# Reading a nanobody interface on a tetratricopeptide repeat protein

The starting design is a nanobody set against a helical surface of a tetratricopeptide repeat protein from Porphyromonas levii.

Target sequence, possibly one domain of the protein: YPAESKEFKEVFDIAARLYPNEPVAIINASAADIEGGNYQAAIDRLSKLSNNSAALNNMGVAYAKLGDTARAIDCFNKAIELGSSEAMANLKELSE

Starting nanobody: EVQLVESGGGLVQAGGSLRLSCVASGIDVRTAILAWYRQPPGNERDWVATIIGKLIAEADSVKGRFTVSRDNAKNTLYLQMNSLEPEDTATYYCWDIENLIWGQGTLVTVSS

Folding the sequences together gives this model.
């Protein structure tokens, strides 16, 4: 499990620039964005993907951190429909 | 076996109201995670509202106009729809999120 650091975020940013359409690169860069508190940047990056459960989960997390509960729930619901157990856990946490 | 059966749809004039019902069996609406979705003609399903325990969240497009509630004795989820607009025309579905079970839907048509 990689450490959360400035250098690690730079690697993900470089990978996303080199492979701008690769879902894994976009998802990893979005995770770094979220860790750094750049929630809208994560959302903007993730909006380029469709029908991807990991992307929808990360978008939901970013919306939740921004306090946009409605959009977070919509994202998590879509991720759950695609089989995301992580999104189910995140959805349940919103009700706590 | 989980089943969800929606009812209460129909034709209504703009500005009017309807209450939709989702009768559940095989789950308990008190503890279930349930959502309302709608599918406008020729479009994808859109999220309307979700209820999780005490949390109720609504899409921005329906906030202030639609209200979600439960009747535990009837094991039923309700959607009260007020100030209806033609854009609310859709088939409305109830969804059990944990079991991935959809109801068959009930059609709401809002005429101008």
């Amino acid at each position: 499990y990689p450490a959360e650091s400035k250098e690690f975020k730079e690697v993900f940013d470089i990978a996303a620039r080199l492979y701008p359409n690769e879902p894994v690169a976009i998802i990893n860069a979005s995770a770094a964005d979220i860790e750094g508190g750049n929630y809208q940047a994560a959302i903007d990056r993730l909006s380029k993907l469709s029908n991807n459960s990991a992307a929808l989960n990360n978008m939901g997390v970013a919306y939740a951190k921004l306090g946009d509960t409605a959009r977070a729930i919509d994202c998590f619901n879509k991720a759950i429909e695609l089989g995301s157990s992580e999104a189910m856990a995140n959805l349940k946490e919103l009700s706590e | 076996e989980v089943q969800l059966v929606e009812s209460g749809g129909g034709l209504v004039q703009a500005g009017g109201s309807l209450r939709l019902s989702c009768v559940a069996s095989g789950i308990d609406v008190r503890t279930a995670i349930l959502a309302w979705y709608r599918q406008p003609p020729g479009n994808e399903r859109d999220w309307v509202a979700t209820i999780i325990g005490k949390l109720i969240a609504e899409a921005d497009s329906v906030k202030g106009r639609f209200t979600v509630s439960r009747d535990n004795a009837k094991n039923t989820l309700y959607l009260q729809m007020n100030s209806l607009e033609p854009e609310d025309t859709a088939t409305y579905y109830c969804w059990d999120i944990e079991n991935l079970i959809w109801g068959q839907g009930t059609l709401v048509t809002v005429s101008s």

Every structure here is computed, and every verdict rests on a prediction about the interface, with no affinity measured. Numbering runs sequentially along each chain, without an antibody scheme.

In the nanobody's framework, Trp47 lies across the target's Ala70, Ile73 and Asp74, Tyr37 hydrogen-bonds to its Asn77, and Asp60 forms a salt bridge with its Arg71. In CDR2, Thr50 meets the target's Ile73 and hydrogen-bonds to Asn77, while Ile52 and Leu55 cover Leu91, Leu94 and Ser95 between them.

In CDR3, Trp95 rests on the target's Asn77 and Glu81, Ile97 contacts its Ile80, Met88 and Leu91, and Glu98 lies against Met88 and pairs with Lys92. Ile33 of CDR1 touches that lysine too.

All mutations are in the nanobody. Each variant is made from, and compared with, the running best, initially the starting design.

## Ile52 to Val and Glu98 to Gly

Q: What happens when Ile52 in CDR2 becomes Val and Glu98 in CDR3 becomes Gly?

A: The variant scores far below the starting design, with no reliable placement on the target. Valine offers less surface to the target's Leu91 and Ser95, and glycine cannot keep the salt bridge to Lys92. Either loss could matter.

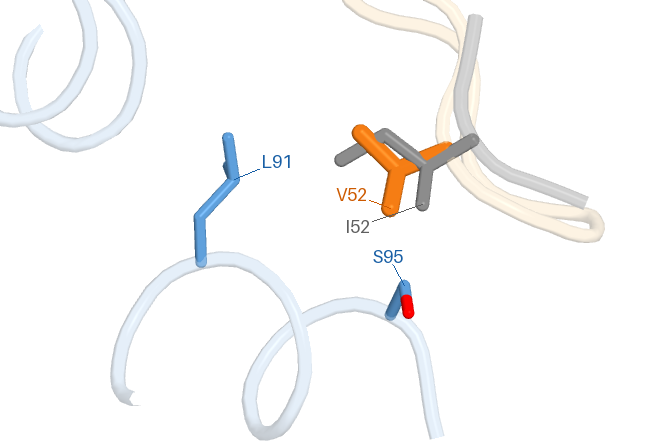
Ile52 to Val near the target's Leu91 and Ser95, with the old side chain gray, the new one orange and target residues blue. Dashes in these pictures mark polar contacts in a single prediction; the text follows the consensus of the predictions, so the two can differ.

## Ile33 to Met and Ile97 to Val

Q: How does the design fare with Ile33 to Met in CDR1 and Ile97 to Val in CDR3?

A: It outperforms the start in silico and becomes the running best. Flexible Met33 reaches the target's Met88 and Leu91 as well as Lys92, while the shorter Val97 retreats to Ile80. One residue seems to take over greasy surface that the other vacates, though neither can be credited alone. Leu55 gains the target's Ile73, and Thr50 loses its hydrogen bond to Asn77.

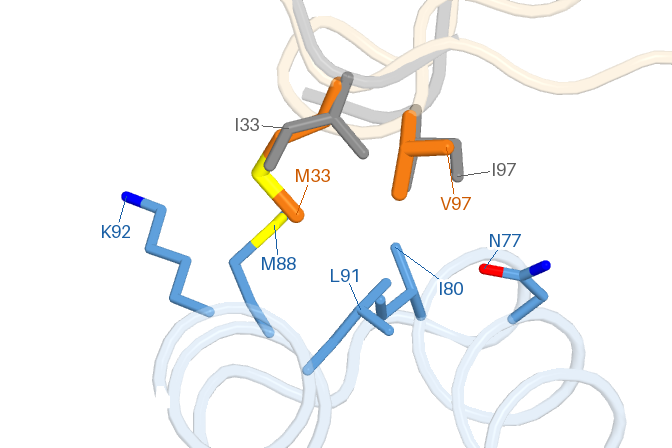
Ile97 to Val and Ile33 to Met, with the target's Asn77, Ile80, Met88, Leu91 and Lys92.

## Thr50 to Ile and Ala57 to Val

Q: What follows from Thr50 to Ile and Ala57 to Val, both in CDR2?

A: The pair is predicted to weaken binding greatly, and no dependable complex emerges. Thr50 sat against the target's Ile73, which Ala57 only grazed. Extra branched bulk may crowd that spot, and isoleucine has no polar group for nearby Asn77.

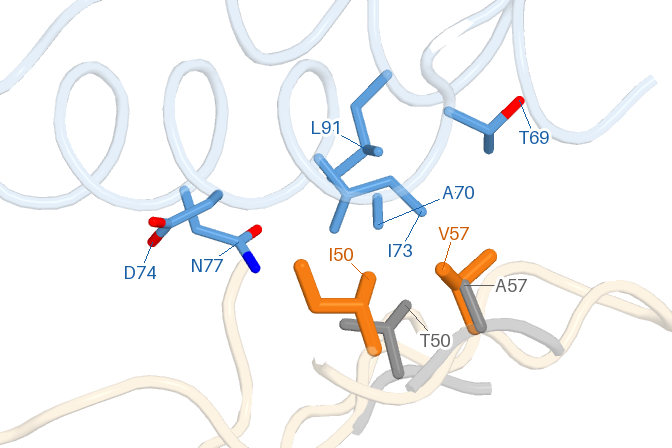
Thr50 to Ile and Ala57 to Val, laid onto the earlier design's pose, near the target's Thr69, Ala70, Ile73, Asp74, Asn77 and Leu91.

## Ile52 to Gln and Val97 to Tyr

Q: And if Ile52 in CDR2 becomes Gln while Val97 in CDR3 becomes Tyr?

A: This variant underperforms badly in silico, and its position on the target is uncertain. A polar amide replaces hydrocarbon beside the target's Leu91 and Ser95, and a large ring replaces the valine at Ile80. The ring may not fit, but this pair cannot separate the effects.

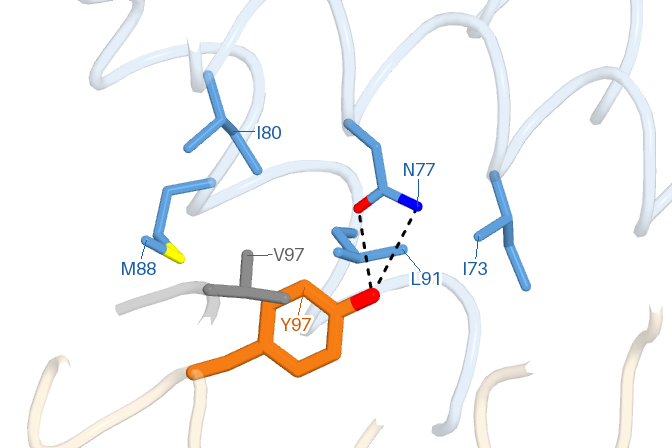
Val97 to Tyr among the target's Ile73, Asn77, Ile80, Met88 and Leu91.

## Thr50 to Gln and Gly53 to Lys

Q: What comes of Thr50 to Gln with Gly53 to Lys, both in CDR2?

A: Together they are predicted to strengthen binding greatly, and both join the running best. Gln50 keeps threonine's contact with the target's Ile73 and restores a hydrogen bond to Asn77. Lys53 just brushes the target's Ser95, where glycine had no steady partner, and Leu55 leaves Ile73. Glutamine's long stem and amide tip offer the likelier explanation, although lysine may contribute.

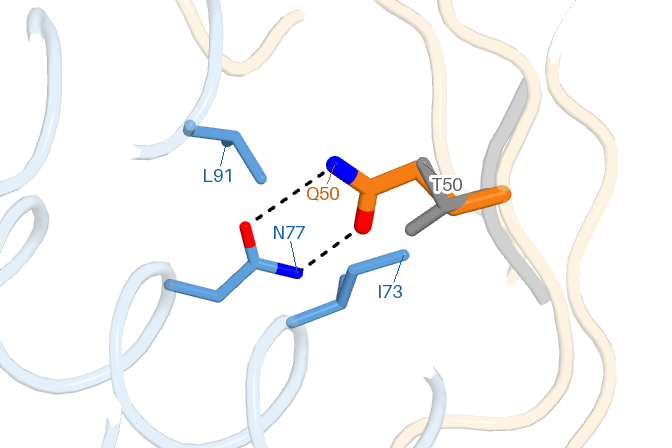
Thr50 to Gln beside the target's Ile73, Asn77 and Leu91.

## Leu100 to Met

Q: Does Leu100 to Met, in CDR3, change the prediction?

A: Yes, it scores below the running best. Leucine lightly touched the target's Ile80, whereas methionine lies against Glu81. A nonpolar chain beside a carboxylate may be a poor trade.

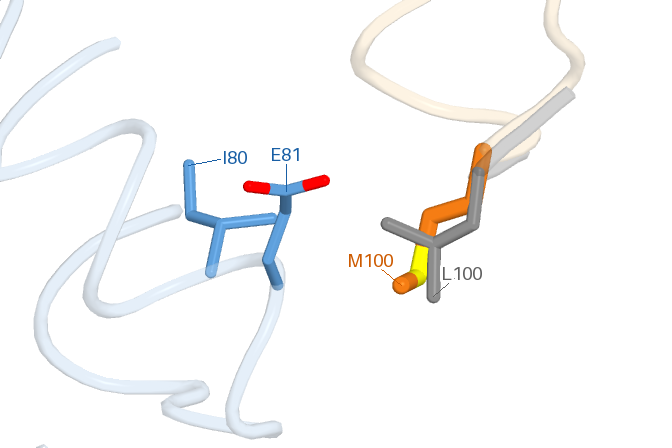
Leu100 to Met with the target's Ile80 and Glu81.

## Gln50 to Leu and Trp95 to Gln

Q: What about Gln50 to Leu in CDR2, together with Trp95 to Gln in CDR3?

A: The score falls far below the running best, and the model finds no convincing docking. Leucine cannot hydrogen-bond to the target's Asn77, and glutamine lacks the broad ring that covered Asn77 and Glu81. Removing both supports around that asparagine probably explains the fall.

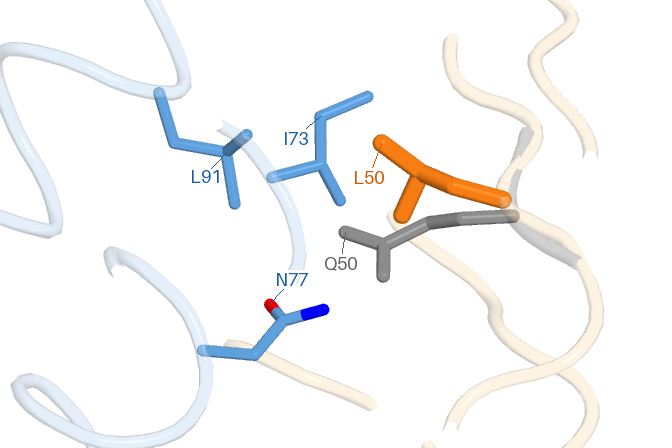
Gln50 to Leu near the target's Ile73, Asn77 and Leu91.

## Ala35 to Thr and Gln50 to Thr

Q: Where do Ala35 to Thr in CDR1 and Gln50 to Thr in CDR2 leave the design?

A: It underperforms the running best in silico. Thr35, like alanine, only skims the target's Asn77. Thr50 keeps Ile73 but drops the hydrogen bond to Asn77, and Tyr37 loses its own. Met33, Leu55 and Trp95 gain the target's Met88, Ile73 and Ile80 respectively, which apparently does not compensate.

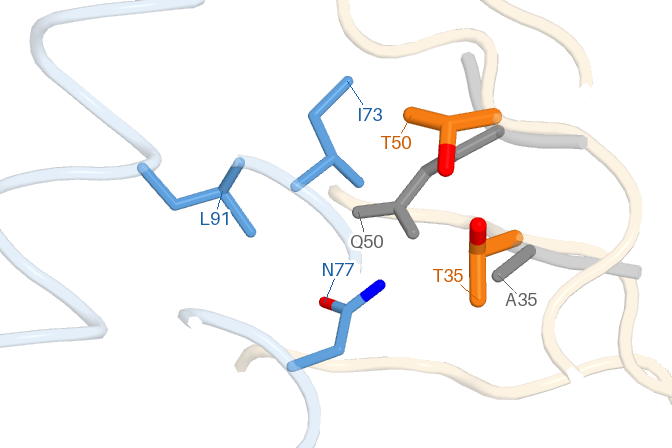
Gln50 to Thr and Ala35 to Thr, with the target's Ile73, Asn77 and Leu91.

## Val97 to Gln and Glu98 to Gln

Q: Suppose Val97 and Glu98 in CDR3 both become Gln. What then?

A: Predicted binding weakens sharply. Gln97 trades the target's Ile80 for a hydrogen bond to Asn77, and neutral Gln98 loses the salt bridge, scarcely reaching Met88 or Lys92. Tyr37 switches its hydrogen bond from the target's Asn77 to Glu81, and Trp95 slips from Asn77 toward Ile80. The new bond to Asn77 seems to come at the expense of established contacts.

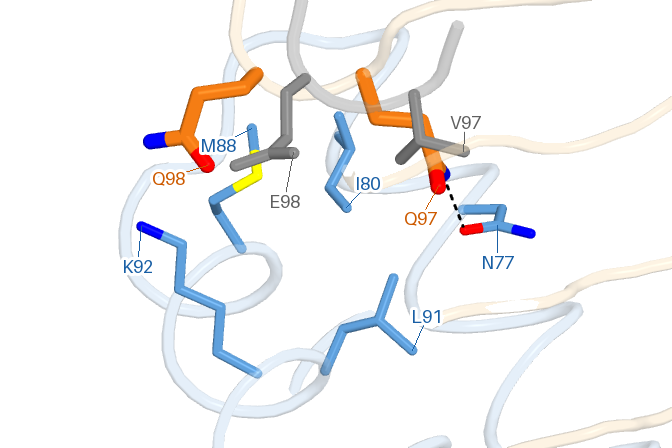
Val97 to Gln and Glu98 to Gln, with the target's Asn77, Ile80, Met88, Leu91 and Lys92.

## Ala35 to Ser

Q: What does Ala35 to Ser, in CDR1, do by itself?

A: It scores below the running best. Serine remains at the fringe of the target's Asn77, while Met33 and Val97 pick up Met88. These contacts do not explain the decline, though an unpartnered hydroxyl may be costly.

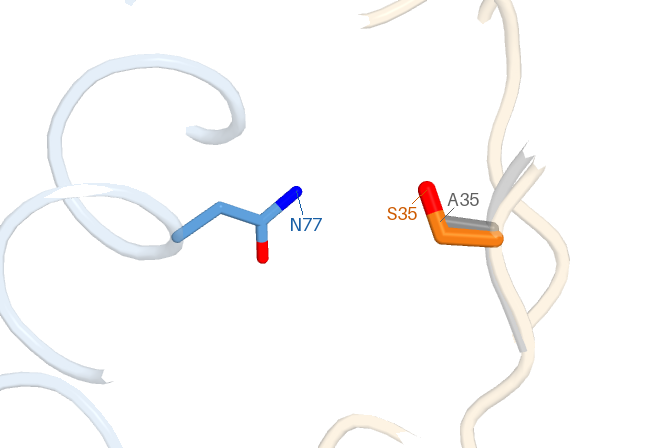
Ala35 to Ser beside the target's Asn77.

## Val97 to Ile

Q: How does returning Val97 in CDR3 to Ile compare?

A: It underperforms in silico. Isoleucine extends from the target's Ile80 to Met88 and Leu91, and Met33 also gains Met88. More contact is not necessarily a better fit, and these two side chains may be competing for space.

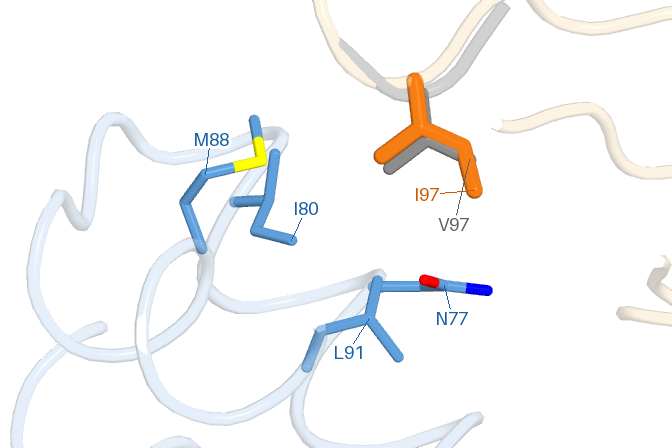
Val97 to Ile with the target's Asn77, Ile80, Met88 and Leu91.

## Val97 to Asp and Glu98 to Gly

Q: What is the effect of Val97 to Asp and Glu98 to Gly in CDR3?

A: They are predicted to weaken binding. Asp97 leaves the target's Ile80 for Leu91, placing a charge against hydrocarbon. Gly98 loses the Lys92 salt bridge and hardly meets Met88. The disturbance appears to spread, since Tyr37 loses its bond to the target's Asn77 and Trp95 lifts off Asn77 and Glu81.

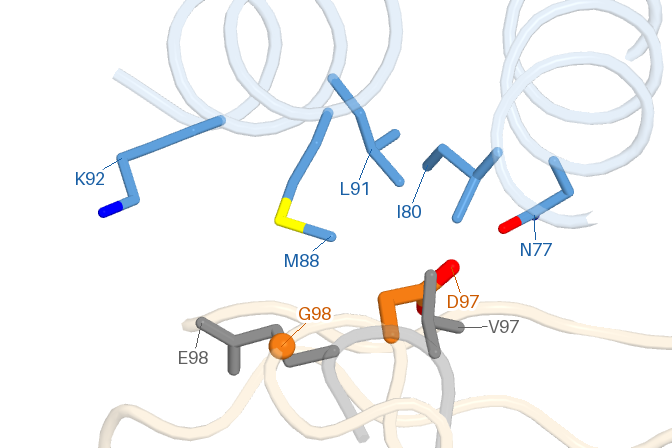
Val97 to Asp and Glu98 to Gly, with the target's Asn77, Ile80, Met88, Leu91 and Lys92.

## Gln50 to Thr and Val97 to Ile

Q: What if Gln50 in CDR2 returns to Thr and Val97 in CDR3 to Ile?

A: The combination scores below the running best. Thr50 again holds the target's Ile73 without bonding to Asn77. Ile97 adds the target's Leu91, Leu55 adds Ile73 and Trp95 adds Ile80. The result fits a preference for glutamine at 50, but Ile97 alone also lowered the score.

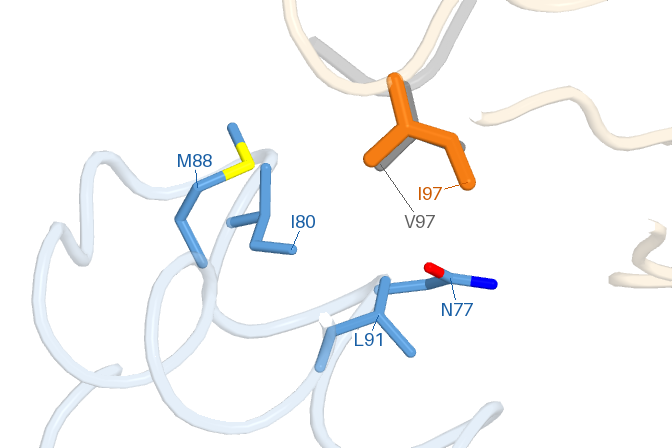
Val97 to Ile, from the paired variant, near the target's Asn77, Ile80, Met88 and Leu91.

## Ile52 to Gln

Q: How does Ile52 to Gln, in CDR2, fare alone?

A: It outperforms the running best in silico and takes its place. Glutamine preserves isoleucine's contact with the target's Leu91 and Ser95, and adds hydrogen bonds to Ser95 and the Leu91 backbone. Those bonds plausibly drive the gain, even as Val97 loosens from the target's Ile80. This casts suspicion on Tyr97 in the earlier pairing, although that variant also lacked Gln50 and Lys53.

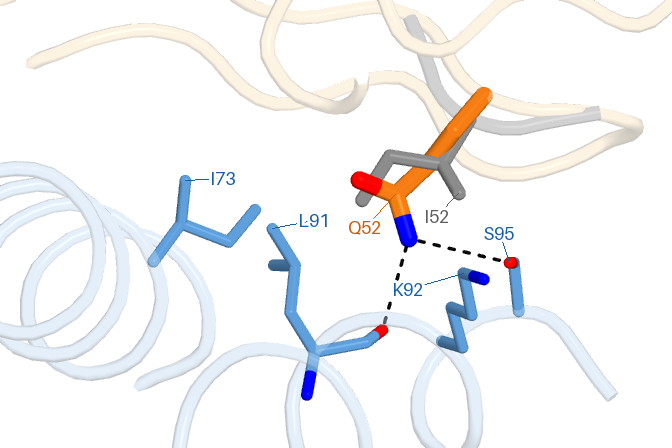
Ile52 to Gln with the target's Ile73, Leu91, Lys92 and Ser95.

## Val97 to Ile, with Gln52 in place

Q: What does Val97 to Ile do in CDR3 now that the nanobody carries Gln52?

A: It scores about level with the running best, so valine stays. Val97 only grazes the target's Asn77, Ile80, Met88 and Leu91. Isoleucine settles against the last three, while Leu55 loses the target's Thr69. A mutation's effect evidently can depend on the surrounding design.

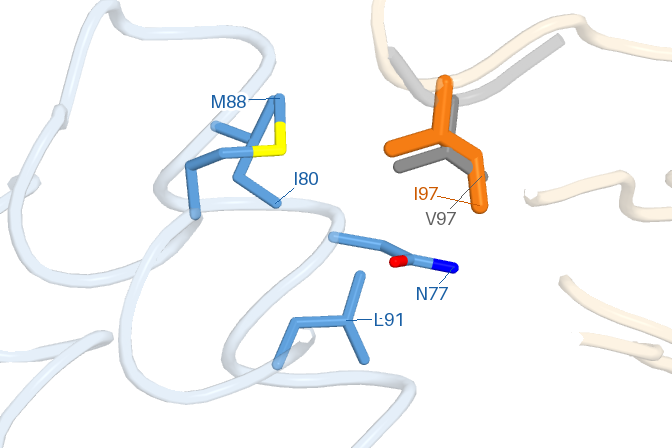
Val97 to Ile in the Gln52 design, with the target's Asn77, Ile80, Met88 and Leu91.

## Gln50 to Tyr

Q: What is predicted for Gln50 to Tyr in CDR2?

A: It scores far below the running best. Tyrosine spans the target's Ile73 and Leu91 but gives up the hydrogen bond to Asn77. Tyr37 also loses Asn77, and Gln52 loses both its packing and its backbone bond at the target's Leu91. The ring seems to displace its neighbors, outweighing new nonpolar contacts from Met33, Trp95 and Val97.

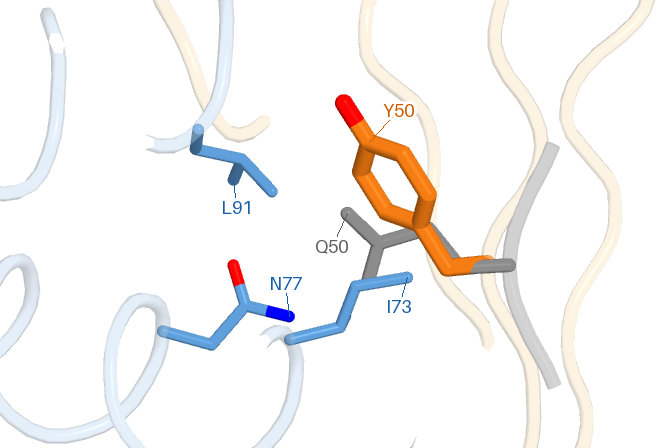
Gln50 to Tyr beside the target's Ile73, Asn77 and Leu91.

## Gln52 to His and Glu98 to Asp

Q: How do Gln52 to His in CDR2 and Glu98 to Asp in CDR3 compare?

A: The variant underperforms in silico. His52 still bonds to the target's Ser95 but loses Leu91. Asp98 keeps the Lys92 salt bridge without glutamate's packing against Met88 and Lys92. Val97 regains the target's Ile80, while Leu55 leaves Thr69 and Leu94. Both replacements keep a polar interaction but may lack the reach for the rest.

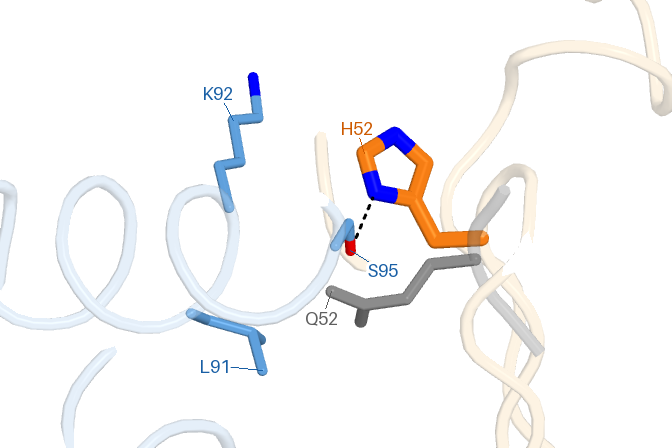
Gln52 to His with the target's Leu91, Lys92 and Ser95.

## Ala35 to His and Leu55 to Asp

Q: What results from Ala35 to His in CDR1 and Leu55 to Asp in CDR2?

A: Binding is predicted to weaken greatly, with no trustworthy arrangement of the complex. Histidine may crowd the target's Asn77, which alanine merely approached. Aspartate removes leucine's cover from Thr69, Leu94 and Ser95 and may be repelled by the target's Glu96. Either mutation could be responsible.

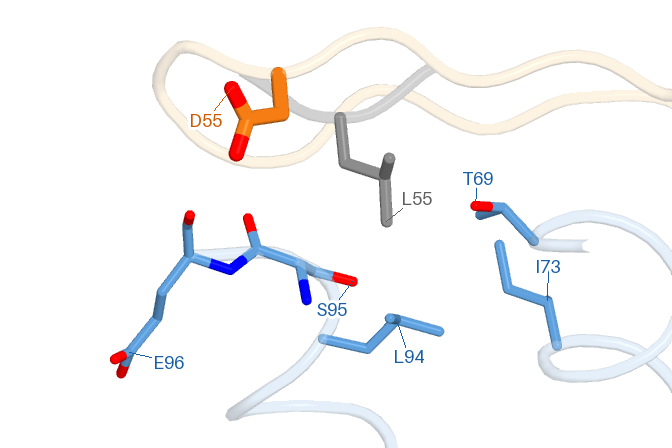
Leu55 to Asp near the target's Thr69, Ile73, Leu94, Ser95 and Glu96.

## The overall best design

The overall best carries Ile33 to Met, Thr50 to Gln, Ile52 to Gln, Gly53 to Lys and Ile97 to Val. It scores far above the start, and its interface is predicted with confidence.

Final nanobody: EVQLVESGGGLVQAGGSLRLSCVASGIDVRTAMLAWYRQPPGNERDWVAQIQKKLIAEADSVKGRFTVSRDNAKNTLYLQMNSLEPEDTATYYCWDVENLIWGQGTLVTVSS

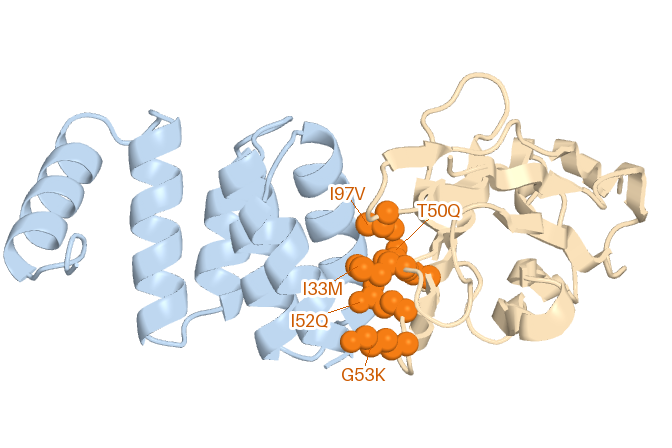
The whole final complex, target pale blue and nanobody pale orange, with side chains that differ from the start as orange spheres.

## What this target wants from a binder

The predictions favor side chains that combine packing with a well-placed polar tip. Gln50 lies on the target's Ile73 while bonding to Asn77, Gln52 engages Ser95 and the Leu91 backbone, and Glu98 rests on Met88 while pairing with Lys92. Of these, only Gln52 shows its benefit as a lone mutation.

The favored design also keeps Tyr37 and Trp95 around the target's Asn77, and nonpolar Met33 and Leu55 over its Leu91 and Leu94. Trp47 against the target's Ile73 and Asp60 against Arg71 remain in the final interface, though, like Tyr37, they are never mutated.

Elsewhere the predictions favor alanine at nanobody position 35, leucine at 100, and a modest nonpolar residue at 97, where valine matches or beats isoleucine. They argue against a ring at 50 and, from paired mutations, against polar or bulky residues at 97, an acid at 55 and losing the charge at 98. Variants that add nonpolar contact while giving up hydrogen bonds to the target's Asn77 score lower whenever they start from the Gln50 design.